# Nanobody replacements against the serine/threonine-protein kinase RsbW

The target, RsbW from Umezawaea: MGTPEQGPATTTDLDIRVPAGPAHLSSIRIATSGMAQSAAFDSDTVAELVLAVDEACSLLIRRASEGARLTCHFAVAHHVLLFRAQVSSPSTWVPKTTSFCWRVISSLADSASTMVDADGMLHIELRRREATLL

The starting nanobody, numbered sequentially: QVQLQESGGGLVQAGGSLRLSCAASGITIDDLLLAWYRQTPGKQRERIAIISISGLTIYVDSVKGRFTISRDDAKNTMYLQMNSLIPEDTAVYYCNLFDWLSPPAEAFWGRGTQVTVSS

Predicted structure:
Amino acid sequence: MGTPEQGPATTTDLDIRVPAGPAHLSSIRIATSGMAQSAAFDSDTVAELVLAVDEACSLLIRRASEGARLTCHFAVAHHVLLFRAQVSSPSTWVPKTTSFCWRVISSLADSASTMVDADGMLHIELRRREATLL
Amino acid sequence: QVQLQESGGGLVQAGGSLRLSCAASGITIDDLLLAWYRQTPGKQRERIAIISISGLTIYVDSVKGRFTISRDDAKNTMYLQMNSLIPEDTAVYYCNLFDWLSPPAEAFWGRGTQVTVSS
Repeated sequence: MGTPEQGPATTTDLDIRVPAGPAHLSSIRIATSGMAQSAAFDSDTVAELVLAVDEACSLLIRRASEGARLTCHFAVAHHVLLFRAQVSSPSTWVPKTTSFCWRVISSLADSASTMVDADGMLHIELRRREATLL
Repeated sequence: QVQLQESGGGLVQAGGSLRLSCAASGITIDDLLLAWYRQTPGKQRERIAIISISGLTIYVDSVKGRFTISRDDAKNTMYLQMNSLIPEDTAVYYCNLFDWLSPPAEAFWGRGTQVTVSS
């Protein structure tokens, strides 16, 4: 019942914390590519995951409070990638609820969710699991 | 009300070029994930190109090197430049906008524009 990415024996985790600005997107792309490759995703899926994470981080950066830090967490296992990121965000972004939950963002990920927590942190979570039918 | 207007389709000879446009109204595209899809009769709609906010692009193999997706956020329009067209590119082409942060998250589709490539 703990967090699903807190170091199961079969996962590899990576945390990145940078100022919330576009200058560090290239480092996040490199990290995403490396983590997706270590999860044994093929090259097309690696590219999709890099684009999905880049999009999520770009959206968070656009909504970040002045001086905020972008915190990213990857957890990977064979053909599985979980990505979470958050920034401090002004309350004006979430006019009616403290959390949003939705399942699919195009064909780039199996599921995605967005949430604003009680501390005003905007979170995005992405999950990709390749269904190896064989 | 969100509306997407594709234009630029039509009949073209093999080896030719077309530029598709998708103009959006009722929504600004600058926070959106943008894509082009195509569909031939009897087949599922296929995503052929996608472009992120930061300008990263992905293409399916059948169009790599021939098609280029782009966005002009100031004109609220995205484009698909299609070069070296072949008869297999004949399809209805759809623009797609996806808003991650809208509650609930929404995808918006154009009505489609026909591209026909004759040999």

All structures and binding outcomes here are computed predictions, not measurements.

## L to F at position 101

This CDR3 replacement is predicted to be advantageous. Leucine rests against the target's L59, R63, W93 and T114. Phenylalanine keeps those neighbours and also reaches L122 and I124, so its larger ring probably fills a hydrophobic recess better. The candidate becomes the baseline.

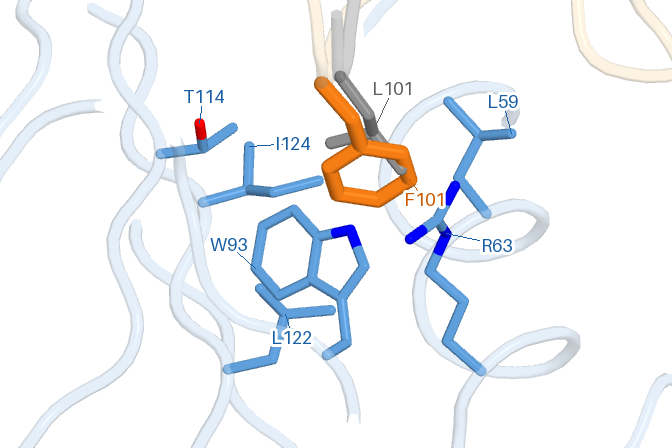
L to F at position 101 near target L59, W93, L122 and I124, with the old side chain gray, the new one orange and target residues blue. Each close-up shows one of several predicted models, with close polar atoms joined by dashes; the description keeps to bonds found in a majority of the models.

## F to L at position 98

Leucine at this CDR3 position is expected to hurt badly. The baseline's F98 only grazes target V104, which hardly explains why the candidate has no reliable docking arrangement. F98 stays.

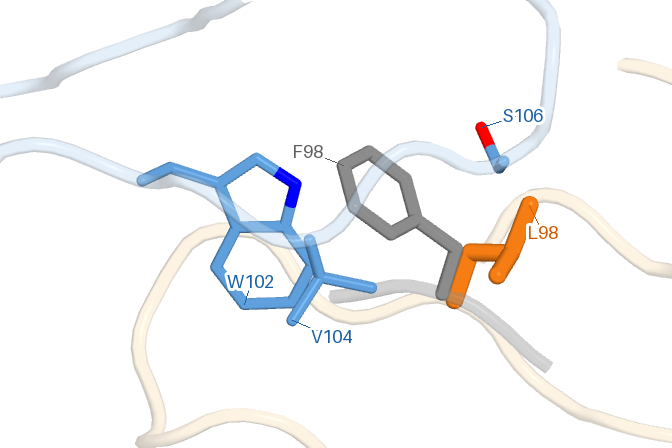
F to L at position 98, overlaid on the earlier pose near target W102, V104 and S106.

## F to L at position 98, P to D at position 104

Together these CDR3 replacements are predicted to be very damaging. L98 sits more closely against target V104 than phenylalanine does, and D104 brushes target T98 and S99, where proline has no lasting contact. These added contacts do not account for the loss. The baseline stands.

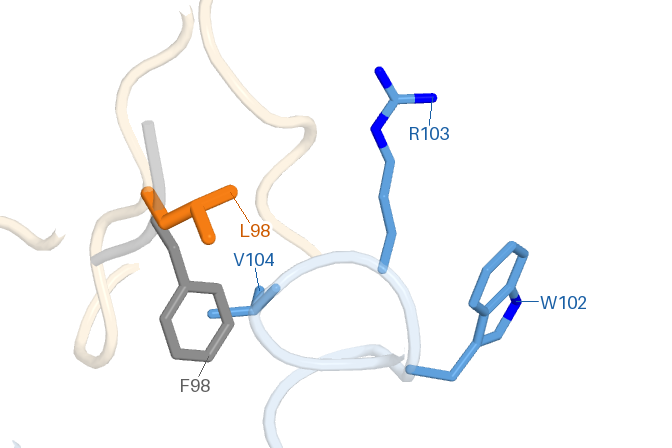
F to L at position 98 beside target W102, R103 and V104.

## L to F at position 33, S to R at position 54

This candidate is expected to hurt severely, and no dependable pose emerges. In the baseline, CDR1's L33 lies against target E55, and CDR2's S54 hydrogen-bonds to target D54. Both new side chains are bulkier and may crowd that helix, though either could be responsible. Neither is kept.

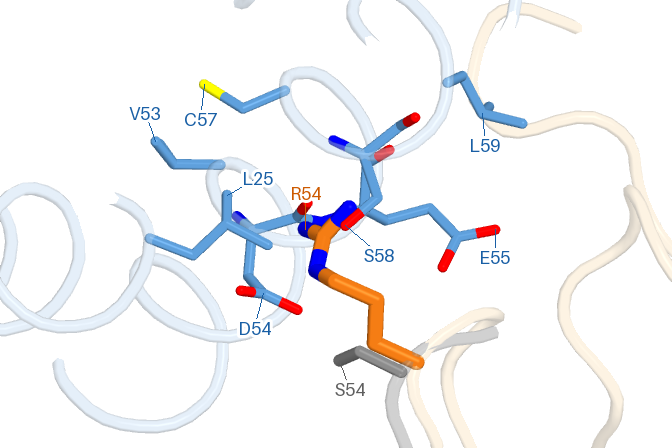
S to R at position 54, overlaid on the earlier pose near target D54, E55 and S58.

## W to R at position 100, P to V at position 103

The pair is predicted to be highly damaging, leaving the placement uncertain. In CDR3, W100 nestles among target E55, L59, A112, I124 and L126, while P103 just touches target F100. Arginine would bring charge into mostly nonpolar surroundings, and losing proline may loosen the loop. The baseline is unchanged.

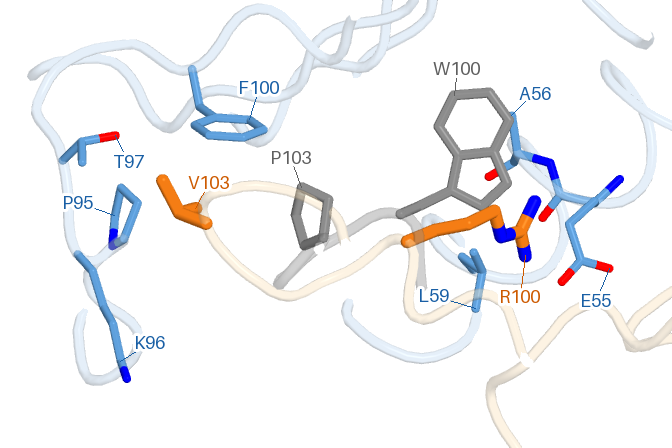
W to R at position 100 and P to V at position 103, overlaid on the earlier pose near target E55, L59 and F100.

## I to V at position 58, F to L at position 98

This combination is expected to help. In CDR2, the shorter V58 keeps target E48 and L51 but gives up A47. L98 trades phenylalanine's glancing contact with target V104 for packing against F100 and C101. The binder's D99 and W100 gain backbone hydrogen bonds to target C101 and K96, respectively.

L98 alone is predicted to be very damaging, so V58 makes the difference in this setting, perhaps by letting the nanobody settle differently. Both replacements enter the baseline.

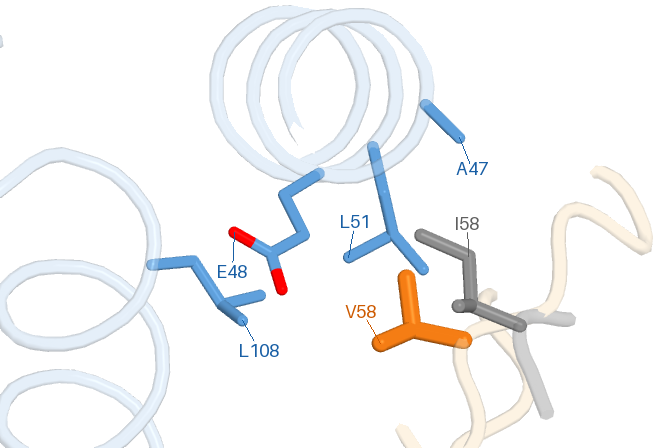
I to V at position 58 beside target A47, E48, L51 and L108.

## L to F at position 98, F to L at position 101

Reversing these replacements is expected to hurt greatly, and the model finds no convincing pose. In the baseline, L98 meets target F100 and C101, and F101 meets target W93. The candidate is simply the starting design with V58, so valine's benefit appears to depend on one or both CDR3 replacements. L98 and F101 remain.

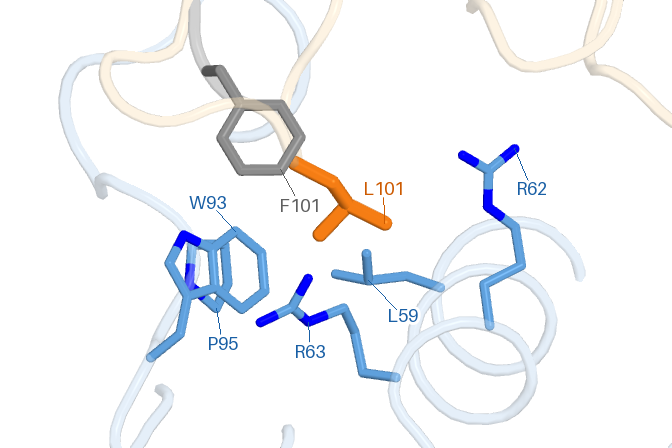
F to L at position 101, overlaid on the earlier pose near target L59, W93 and P95.

## D to Y at position 99, W to F at position 100

These changes are predicted to be severely damaging, with no trustworthy pose. The baseline's D99 bonds through its backbone to target C101, while W100 contacts target E55, L59, P95, C101, W102 and I105. Phenylalanine may underfill that site, or tyrosine may disturb the loop. Both are dropped.

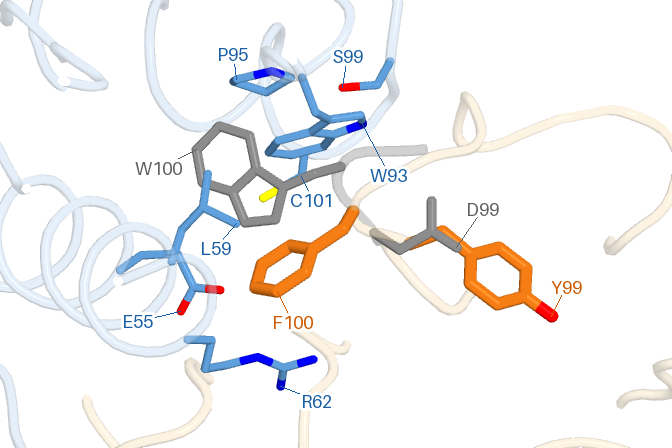
D to Y at position 99 and W to F at position 100, overlaid on the earlier pose near target E55, L59 and C101.

## L to E at position 33, N to F at position 96

This pairing is expected to hurt badly and yields no reliable pose. The binder's L33 lies against target E55 and C101, and CDR3's N96 skims target F100. Glutamate beside E55 plausibly causes repulsion, but the bulky F96 could also contribute. The baseline holds.

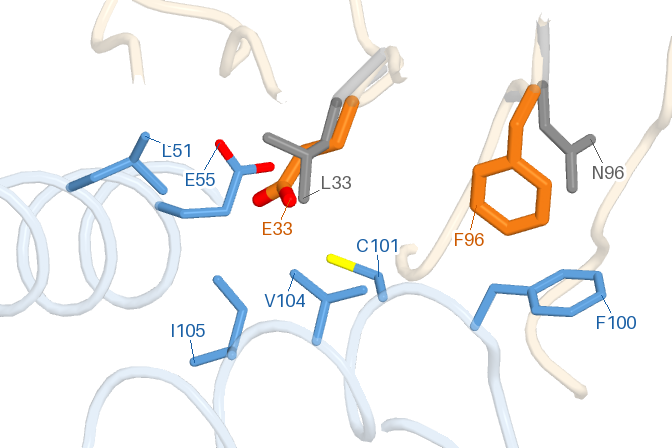
L to E at position 33 and N to F at position 96, overlaid on the earlier pose near target E55, F100 and C101.

## S to A at position 52, V to T at position 58

Together these CDR2 replacements are predicted to be very damaging, and the docking becomes uncertain. In the baseline, both residues touch target L51, and V58 also meets E48. Alanine removes a hydroxyl, while threonine adds one beside a hydrophobic side chain. Either might unsettle the fit, and neither is adopted.

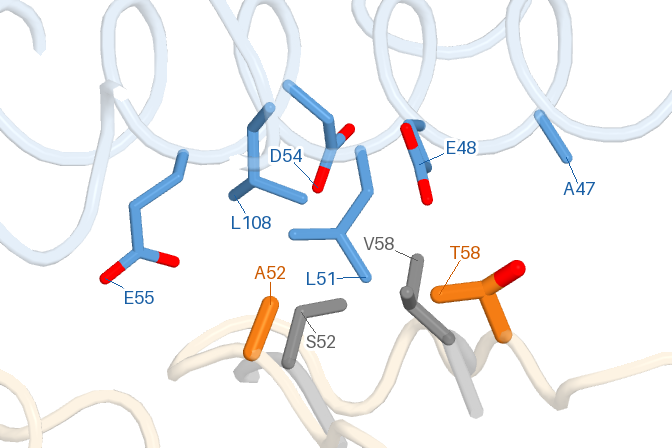
S to A at position 52 and V to T at position 58 near target E48, L51 and E55.

## D to R at position 31

Reversing this CDR1 charge is expected to hurt. D31 forms a salt bridge and a backbone hydrogen bond with target R62, whereas R31 puts positive charge beside it. Repulsion is the likely cause, and CDR3 also loses backbone bonds to target K96 and C101. D31 stays.

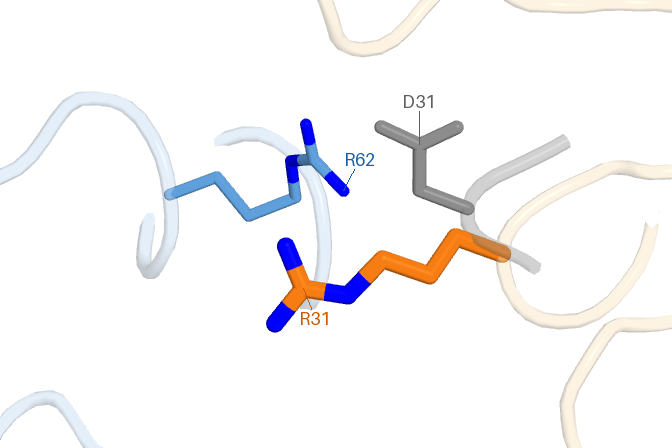
D to R at position 31 beside target R62.

## I to N at position 53, L to P at position 97

This candidate is predicted to be advantageous. In CDR2, I53 lightly touches target E55 and R62, and N53 brushes E55 and S58. CDR3's position 97 grazes target F100 before and after. The binder's W100 gains a hydrogen bond to target E55, but the direct contacts explain little. Asparagine may suit the polar surface, or proline may steady the loop. Both join the baseline.

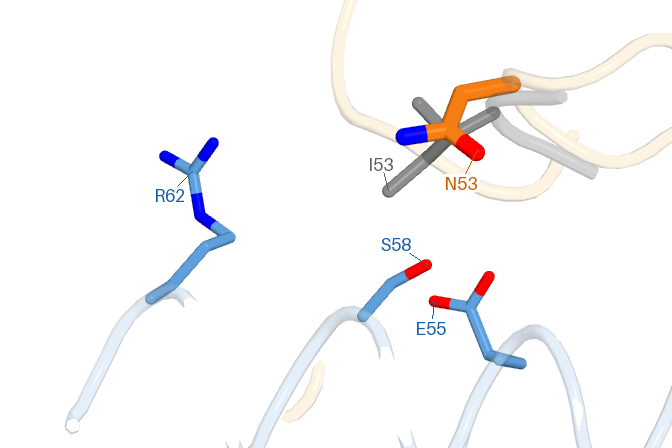
I to N at position 53 beside target E55, S58 and R62.

## L to M at position 56, P to Y at position 103

These replacements are expected to hurt severely, leaving no dependable pose. CDR2's L56 fits against target R29, V50, L51 and D54, and P103 rests on target T98. Flexible methionine may fit less snugly, or the loop may need proline's rigidity. The baseline is retained.

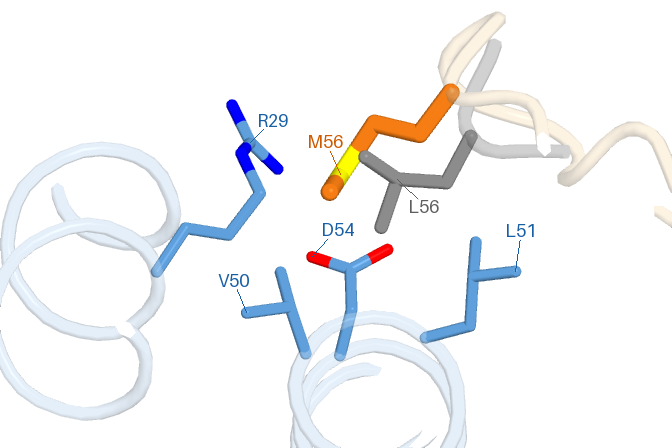
L to M at position 56, overlaid on the earlier pose near target R29, V50, L51 and D54.

## I to L at position 50, P to N at position 104

The pair is expected to help. CDR2's L50 keeps isoleucine's contacts with target L51 and L108. N104 exchanges proline's packing against target F100 and R103 for a hydrogen bond to K96, and the framework's Y37 now meets target F100. The new bond may contribute, though neither replacement is tested alone. This becomes the baseline.

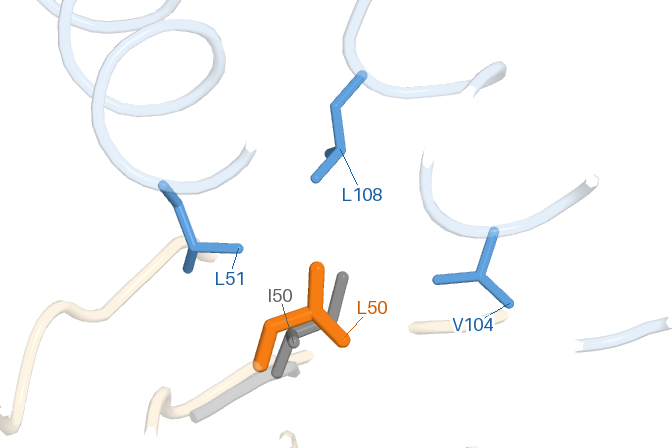
I to L at position 50 beside target L51, V104 and L108.

## W to Y at position 100, N to Q at position 104

This candidate is predicted to be damaging. Y100 hydrogen-bonds to the backbone of target C101, but loses tryptophan's bond to E55 and its packing against P95 and W102. The longer Q104 loses the bond to target K96 and finds no steady partner. Either loss could matter, and the baseline stays.

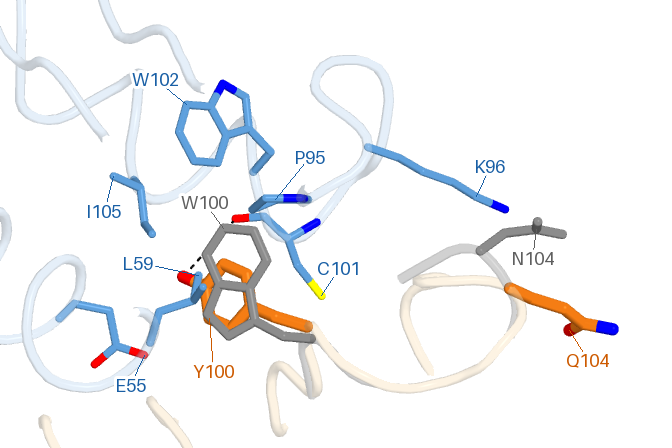
W to Y at position 100 and N to Q at position 104 near target E55, K96, C101 and W102.

## The resulting design

The best design carries L50, N53, V58, P97, L98, F101 and N104, and is predicted to be far better than the start.

Its sequence: QVQLQESGGGLVQAGGSLRLSCAASGITIDDLLLAWYRQTPGKQRERIALISNSGLTVYVDSVKGRFTISRDDAKNTMYLQMNSLIPEDTAVYYCNPLDWFSPNAEAFWGRGTQVTVSS

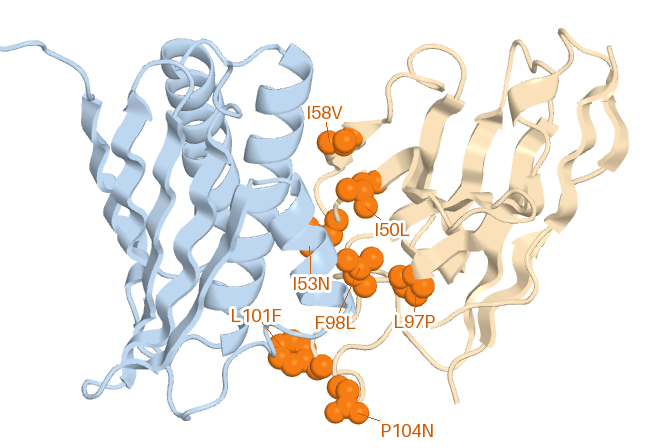
The final complex, with the target pale blue, the binder pale orange and side chains that differ from the start as orange spheres.

## What this target wants

The predictions favor large aromatics in CDR3. The binder's W100 lies among target L59, P95, C101, W102 and I105 and hydrogen-bonds to E55, while F101 meets L59, R62, R63 and W93. Leucine at position 98 suits target C101 and V104, though its benefit appears only alongside V58.

Around target L51, they favor aliphatic side chains at binder positions 33, 50, 56 and 58. Target F100 is covered by the binder's Y37, N96, A107 and W109. Short polar side chains supply hydrogen bonds, S54 to target D54 and N104 to target K96.

The clearest thing to avoid is positive charge at position 31, near target R62. Candidates replacing the binder's L33, L56, W100 or P103 are also disfavored, although each carries another replacement that could share the blame.